Biochemist: A glutamate stands out on a helix of our target, surrounded by largely hydrophobic and basic side chains. The protein is bL9 of the large ribosomal subunit, from the Patescibacteria group.

Its sequence is: MKVIMLADVKKVGQRGTLITVADGYAQNVLIPKKLALPATAENVRSFEKRNQSAKDKVAMDATLAKKALAEIDGKVIEIQAKANEKGTLFESIHAKQVAQAILKQFKMSVPEDSILIVDGPIKKLGSHRVEVKIQSAFAELTVSLTGVN

The binder, a nanobody, starts as: QVQLVESGGGSVQAGGSLRLSCAASGKTFNIANVGWFRQAPGKEREGVAALNTVTETTYYADSVKGRFTVSLDNAKNTVYLQMNSLKPEDTALYYCAATNNLLIRPLPPSSYAYWGQGTQVTVSA

The predicted pose of the binder on its target:
């Protein structure tokens, strides 16, 4: 029988998807445990209505991430930091500082956890590679660190 | 697990009509939404029409409303796109796409997981 998944069930289906399973499994396991509903037109309409914000978020997040990251891919971010005479920073640059620089220079808010500093924390002046990944969207940036008094 | 094959493309003069077919095979019981998409050379793929297979609710891009009609034949596991009053700007490669996800917006291409190979529609002036 065809059912709407109400929760993620490993090797069966993800929440919000339509699947076909054996009738006995649906009737004796999934439905009694409230893990699925019969996929009637009424149940589908009700499920979609209750979850309208989730529908909008999925499409919106993917579109926004792709557009946003395409605008910064291949760009250089300039950061000024205090360093000693050997070019070693007094404090390492982490994803937080990179996110702040992206916001300041490109007017774009990216989550800290979307930022990977490829070679670990930045401890020296010069050029450093940074990757930003939001869902399936990706950008590669260069952080250019220059000294300041 | 789901295979989609488009057919019915071809060449037609402006003002003419074509009917595209999307035949679904494999585990078609998992399909919740079907969409028609098109891509002209040098342009991004865009949603044209979509249908929920359970509720039979239909959705259309503004550019095709009143000219195109999407429909479902459950017995044949086939979705149709009837295209009337065709214009040269309708020239594109047309794709059928499907998803088992109910929690999607129907027209964005990012909502769809399974894609056909496409069928060419050419409308001459």
């Amino acid at each position: 029988m065809k059912v709407i998944m109400l929760a993620d069930v490993k090797k069966v289906g993800q929440r919000g998807t339509l699947i076909t399973v054996a009738d006995g499994y649906a009737q004796n396991v999934l439905i009694p445990k409230k893990l699925a509903l019969p996929a009637t037109a009424e149940n589908v309409r009700s499920f979609e209505k209750r979850n309208q914000s989730a529908k909008d978020k999925v499409a919106m997040d993917a579109t926004l991430a792709k557009k946003a990251l395409a605008e910064i891919d291949g760009k250089v971010i300039e950061i000024q930091a205090k360093a000693n005479e050997k070019g070693t920073l007094f404090e390492s640059i982490h994803a937080k500082q990179v996110a702040q620089a992206i916001l300041k220079q490109f007017k774009m808010s990216v989550p800290e956890d979307s930022i990977l500093i490829v070679d670990g924390p930045i401890k020296k002046l010069g050029s450093h590679r940074v990757e930003v990944k939001i869902q399936s969207a990706f950008a590669e940036l260069t952080v250019s660190l220059t000294g300041v008094n | 697990q789901v295979q989609l094959v488009e057919s019915g493309g071809g060449s037609v003069q402006a003002g003419g009509s074509l009917r595209l077919s999307c035949a679904a095979s494999g585990k078609t019981f998992n399909i919740a939404n079907v969409g028609w998409f098109r891509q002209a050379p040098g342009k991004e793929r865009e949603g044209v029409a979509a249908l929920n297979t359970v509720t039979e609710t239909t959705y259309y891009a503004d550019s095709v409303k009143g000219r195109f009609t999407v429909s479902l034949d459950n017995a044949k596991n086939t979705v149709y796109l009837q295209m009337n009053s065709l214009k040269p700007e309708d020239t594109a490669l047309y794709y059928c796409a499907a998803t088992n996800n109910l929690l999607i917006r129907p027209l964005p291409p990012s909502s769809y997981a399974y894609w056909g190979q496409g069928t060419q529609v050419t409308v001459s002036a």

Structural biologist: That glutamate is the target's E48, with each chain numbered sequentially rather than by an antibody scheme. The site spans helices and neighboring strands. All structures and outcomes here are computed, not measured, so real binding may differ.

Biochemist: What does V54T do in the binder's CDR2?

Structural biologist: The modelled interface deteriorates sharply. Valine rests against the target's A41 and V44, whereas the mutant cannot be placed reliably. Threonine has nearly the same shape, so the likely cost is a hydroxyl facing a nonpolar patch.

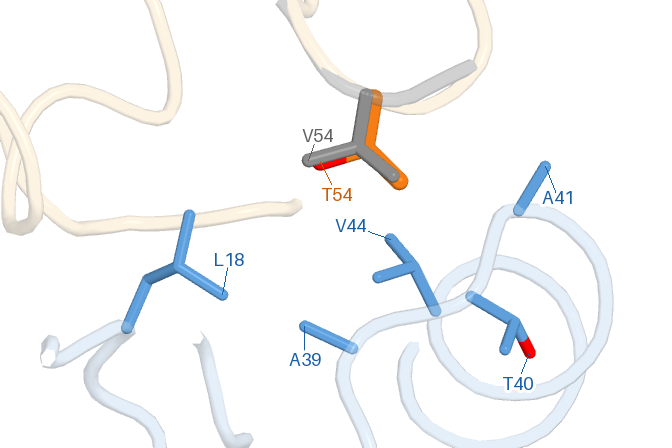
V54T laid onto the earlier pose near target A41 and V44, with the old side chain gray, the new one orange and target residues blue. Only one of the repeated predictions is pictured each time, with dashes for its possible hydrogen bonds; the text follows the consensus of the predictions, so the two can differ.

Biochemist: And L102M, in CDR3?

Structural biologist: It is predicted to impair binding. Leucine touches the target's I4 and V44, and its backbone hydrogen-bonds with that of target G16. Methionine yields no dependable pose; perhaps its slender, flexible chain fills this space less well.

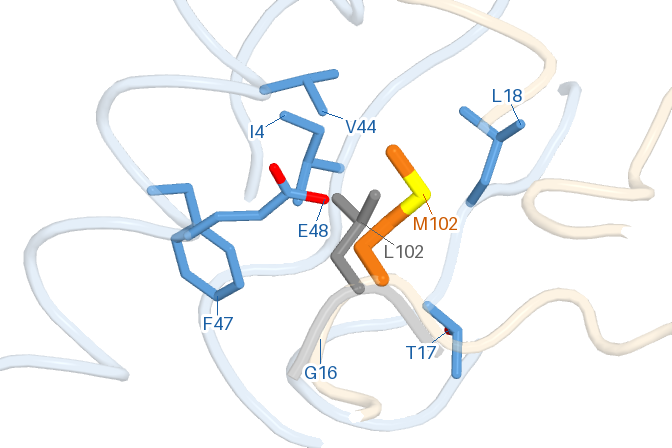
L102M beside target I4, G16 and V44.

Biochemist: What about T55F in CDR2?

Structural biologist: The modelled interface deteriorates badly. Threonine nestles against the target's helix at A41, V44 and R45. The mutant's placement is uncertain, but a phenyl ring may simply be too large there.

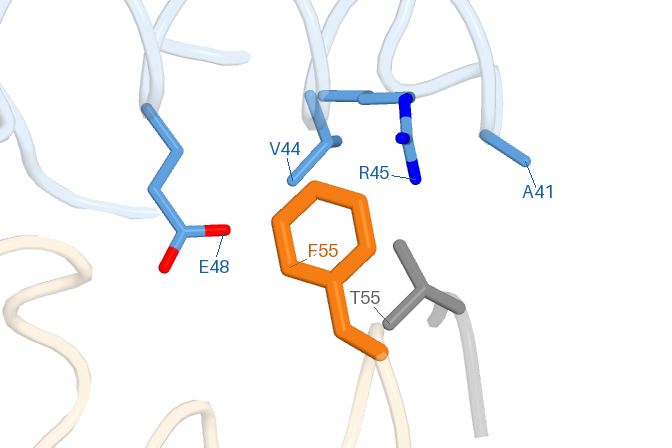
T55F with target A41, V44, R45 and E48.

Biochemist: How does N101L fare in CDR3?

Structural biologist: Predicted binding is impaired. Asparagine only grazes the target's G16 and T17, yet the mutant has no trustworthy pose. Such light contact does not explain the loss.

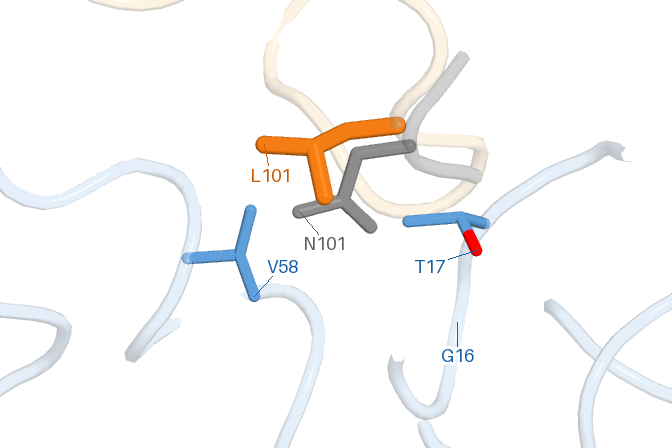
N101L near target G16 and T17.

Biochemist: Back at position 102, what does L102P do?

Structural biologist: It is predicted to impair binding severely. No convincing arrangement replaces leucine's contacts with target I4, V44 and G16. Proline lacks an amide hydrogen and constrains the chain, which could disrupt the backbone pairing with G16.

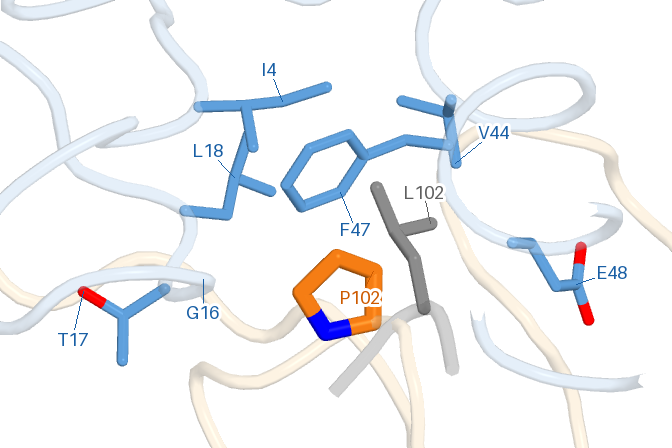
L102P among target I4, G16, L18 and V44.

Biochemist: And R105I, further along CDR3?

Structural biologist: The modelled interface is essentially unchanged, so arginine stays. It leans on the target's A59, while isoleucine makes no lasting contact. That touch seems to contribute little.

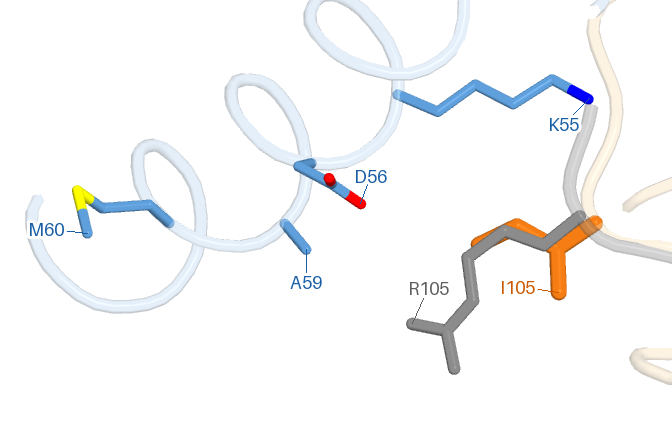
R105I near target K55, D56 and A59.

Biochemist: What happens with L102F?

Structural biologist: The modelled interface improves, and this mutant becomes the working design. Phenylalanine keeps the contacts with target I4, V44 and G16 and also reaches L18. A broad, rigid ring plausibly fills this hydrophobic space better than leucine or methionine. In CDR1, F29 gains a backbone hydrogen bond to target K2 and N30 meets target I19, while A32 leaves target L18.

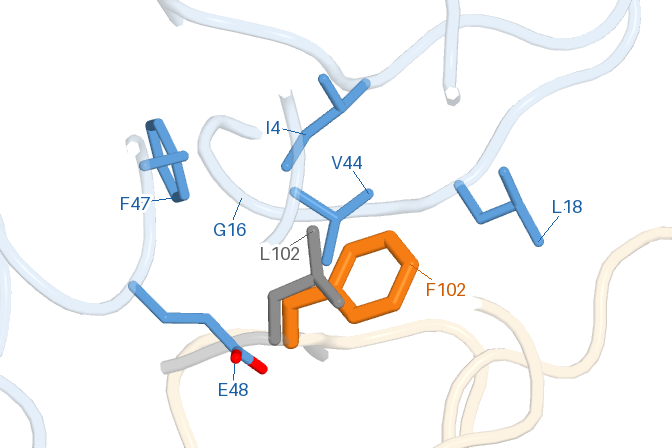
L102F among target I4, G16, L18 and V44.

Biochemist: On that background, what about N101G?

Structural biologist: Predicted binding is heavily impaired. Asparagine now lies against the target's T17, and with glycine the complex has no reliable pose. Since leucine also does poorly, asparagine may help shape the loop, which glycine would loosen.

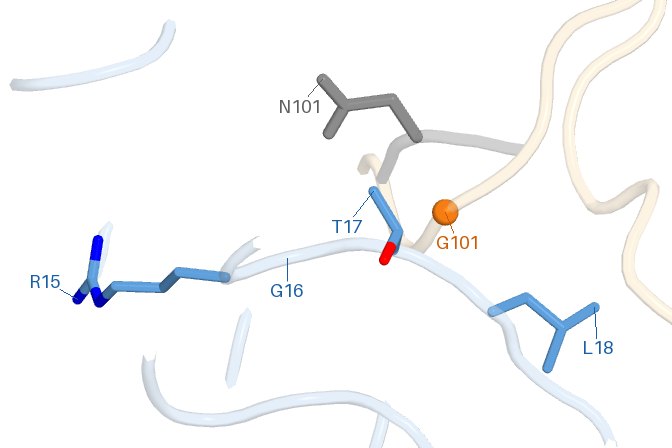
N101G laid onto the earlier pose beside target G16 and T17.

Biochemist: And N52Y in CDR2?

Structural biologist: The modelled interface deteriorates greatly. Asparagine hydrogen-bonds to the target's E48. Tyrosine could do so in principle, but the mutant finds no settled position, perhaps because the ring is too long for the gap.

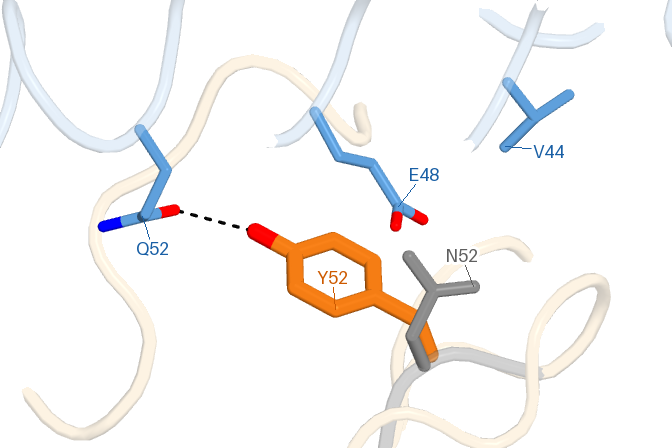
N52Y near target V44, E48 and Q52.

Biochemist: What does N33Y do in CDR1?

Structural biologist: It is predicted to improve binding and joins the working design. Asparagine has no persistent contact, whereas tyrosine lies against the target's E48 and hydrogen-bonds to it, so its extra reach probably helps. The binder's F102 now touches E48 too, and I104 gains a backbone hydrogen bond to target K55, though F29 loses its bond to target K2.

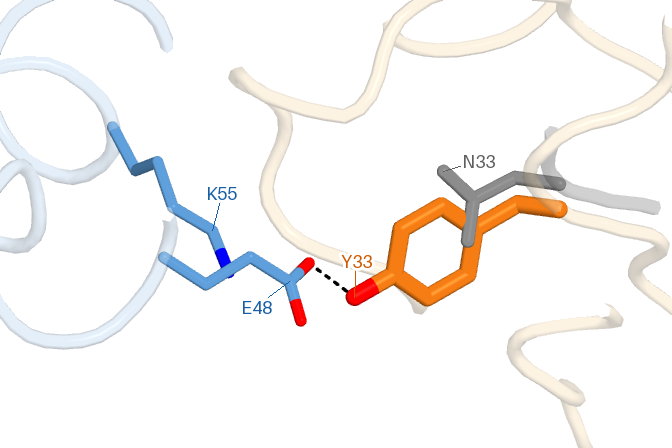
N33Y with target E48 and K55.

Biochemist: What about N52K?

Structural biologist: The modelled interface deteriorates. Lysine trades asparagine's hydrogen bond for a salt bridge with target E48, and the binder's V54 picks up target T40. However, the binder's Y33 and F102 both lose hold of E48. As with tyrosine here, length may be the trouble: the new charge pair seems to displace a better arrangement.

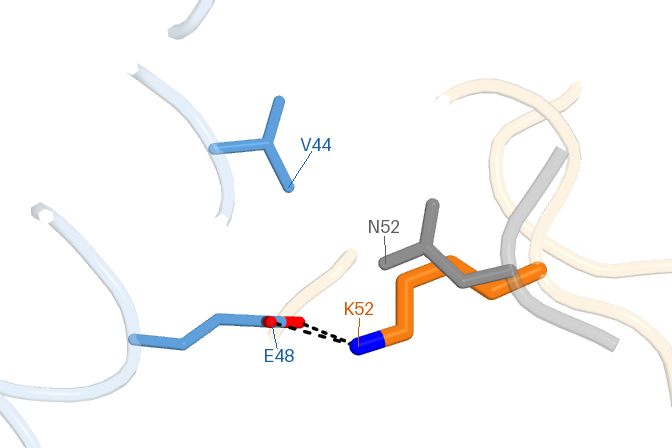
N52K beside target V44 and E48.

Biochemist: How does L103A fare in CDR3?

Structural biologist: It is predicted to impair binding greatly. Leucine spans the target's R15, G16, F47, N51 and K55, while alanine reaches only F47. The binder's F102 shifts from target E48 to F47, and I104 and R105 lose target K55 and A59. A new hydrogen bond from binder Y59 to target E48 does not compensate. Leucine's bulk probably anchors the loop.

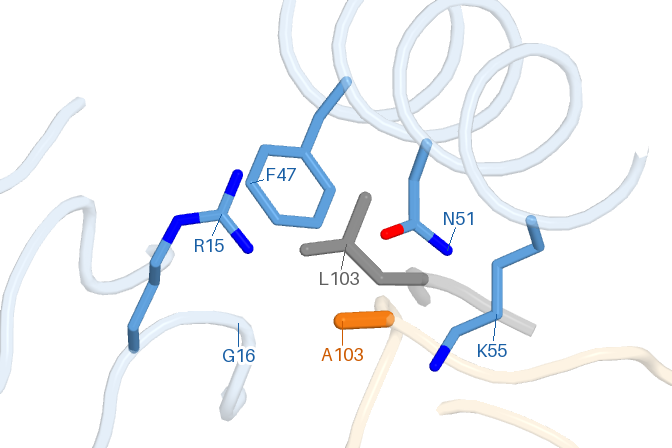
L103A with target R15, G16, F47, N51 and K55.

Biochemist: And the combination V54E/N100S/R105I?

Structural biologist: The modelled interface deteriorates steeply, leaving no credible pose. In the working design, V54 touches target V44, N100 meets target T17 and pairs backbones with L18, and R105 contacts target A59 and forms a salt bridge with D56. A charge at 54 is suspect, given the threonine result, but the replacements cannot be judged separately.

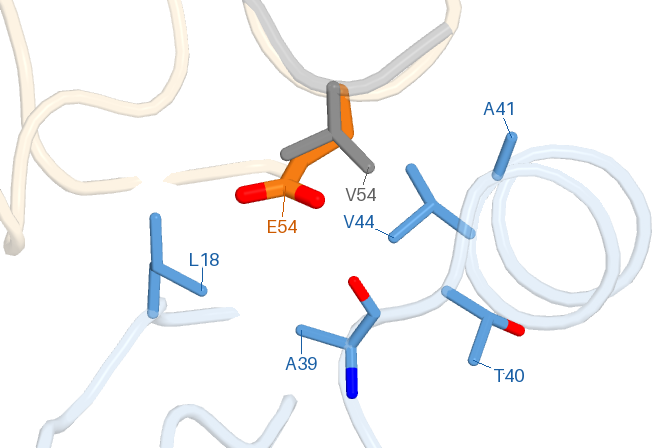
V54E laid onto the earlier pose near target A41 and V44.

Biochemist: What does N30D do in CDR1?

Structural biologist: Predicted binding holds level, and asparagine is retained. Both side chains touch the target's L18 and I19 and hydrogen-bond to T20. Aspartate adds a bond to the T20 backbone, but the binder's Y33 loses its packing against target E48, and I104 its bond to target K55. Gains and losses may cancel.

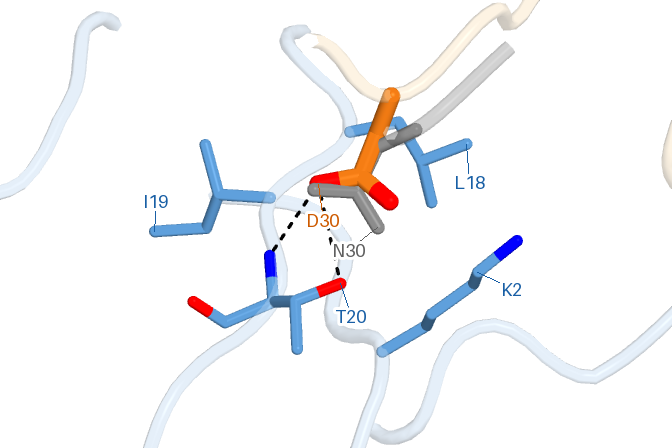
N30D beside target L18, I19 and T20.

Biochemist: What about F29L/V54I/A113S?

Structural biologist: The modelled interface improves, and all three enter the working design. L29 makes a backbone hydrogen bond to target K2, where F29 had no stable contact by this stage. I54 touches target V44 as valine does, keeping that spot nonpolar. Position 113, in CDR3, stays clear of the target either way, and the binder's I104 loses its bond to target K55. No single replacement can take the credit.

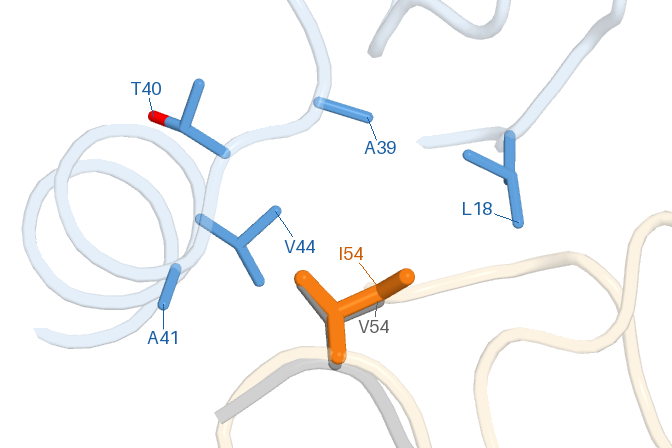
V54I near target L18, A41 and V44.

Biochemist: And T28F/I54N/T55S?

Structural biologist: Together they are predicted to impair binding severely. F28 and N54 still meet the target's T20 and V44, respectively, like the residues they replace. Serine, though, only skims the target's A41, V44 and R45, where threonine sits snugly, and it brushes E48. The binder's N100 gains a hydrogen bond to the target's L18 backbone. Less nonpolar surface against the helix is a plausible cause, although the replacements are not isolated.

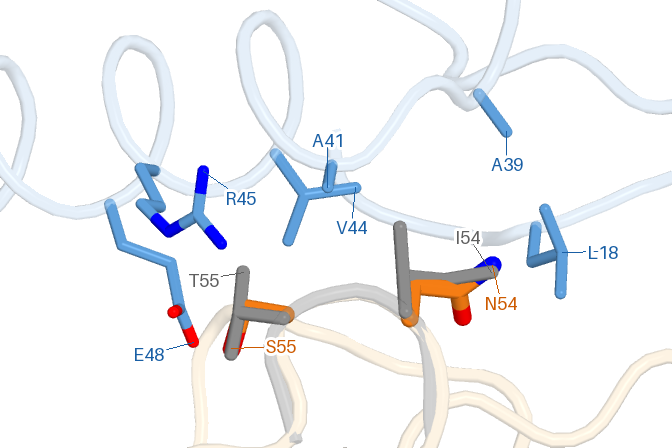
I54N/T55S near target A41, V44, R45 and E48, with the old binder laid onto the new pose.

Biochemist: Which design comes out best overall?

Structural biologist: The one carrying F29L/N33Y/V54I/L102F/A113S. Its modelled interface is greatly improved over the start and is predicted with confidence.

Its sequence is: QVQLVESGGGSVQAGGSLRLSCAASGKTLNIAYVGWFRQAPGKEREGVAALNTITETTYYADSVKGRFTVSLDNAKNTVYLQMNSLKPEDTALYYCAATNNFLIRPLPPSSYSYWGQGTQVTVSA

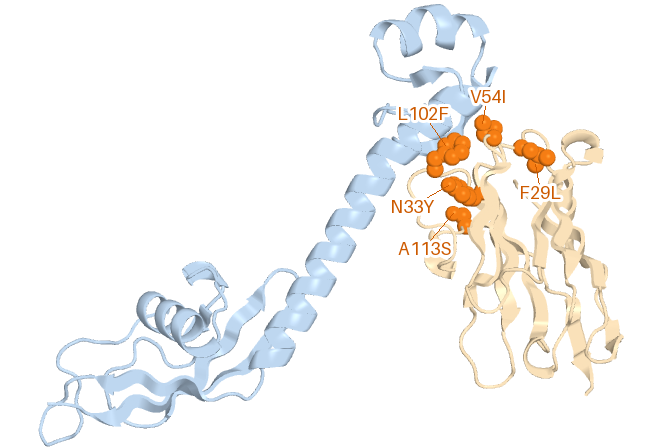
The final complex, with the target pale blue, the binder pale orange and side chains that differ from the start as orange spheres.

Biochemist: So what does this target want from a binder?

Structural biologist: The predictions favor a hydrophobic CDR3 anchor: phenylalanine at binder position 102 against target I4, L18 and V44, and leucine at 103 against target F47, N51 and K55. Backbone hydrogen bonds from binder 100 and 102 to target L18 and G16 accompany it, with asparagine preferred at 101.

Around target E48, they favor neutral hydrogen-bonding partners, tyrosine at binder 33 and asparagine at 52. Near target V44, they favor valine or isoleucine at binder 54 and threonine at 55. Binder 30 accepts asparagine or aspartate beside target T20, and the arginine at 105 appears dispensable.

They argue against polar side chains at binder 54, long ones at 52, a bulky ring at 55, methionine or proline at 102, leucine or glycine at 101, and trimming 103. An added salt bridge or hydrogen bond is not expected to help if it costs neighboring contacts.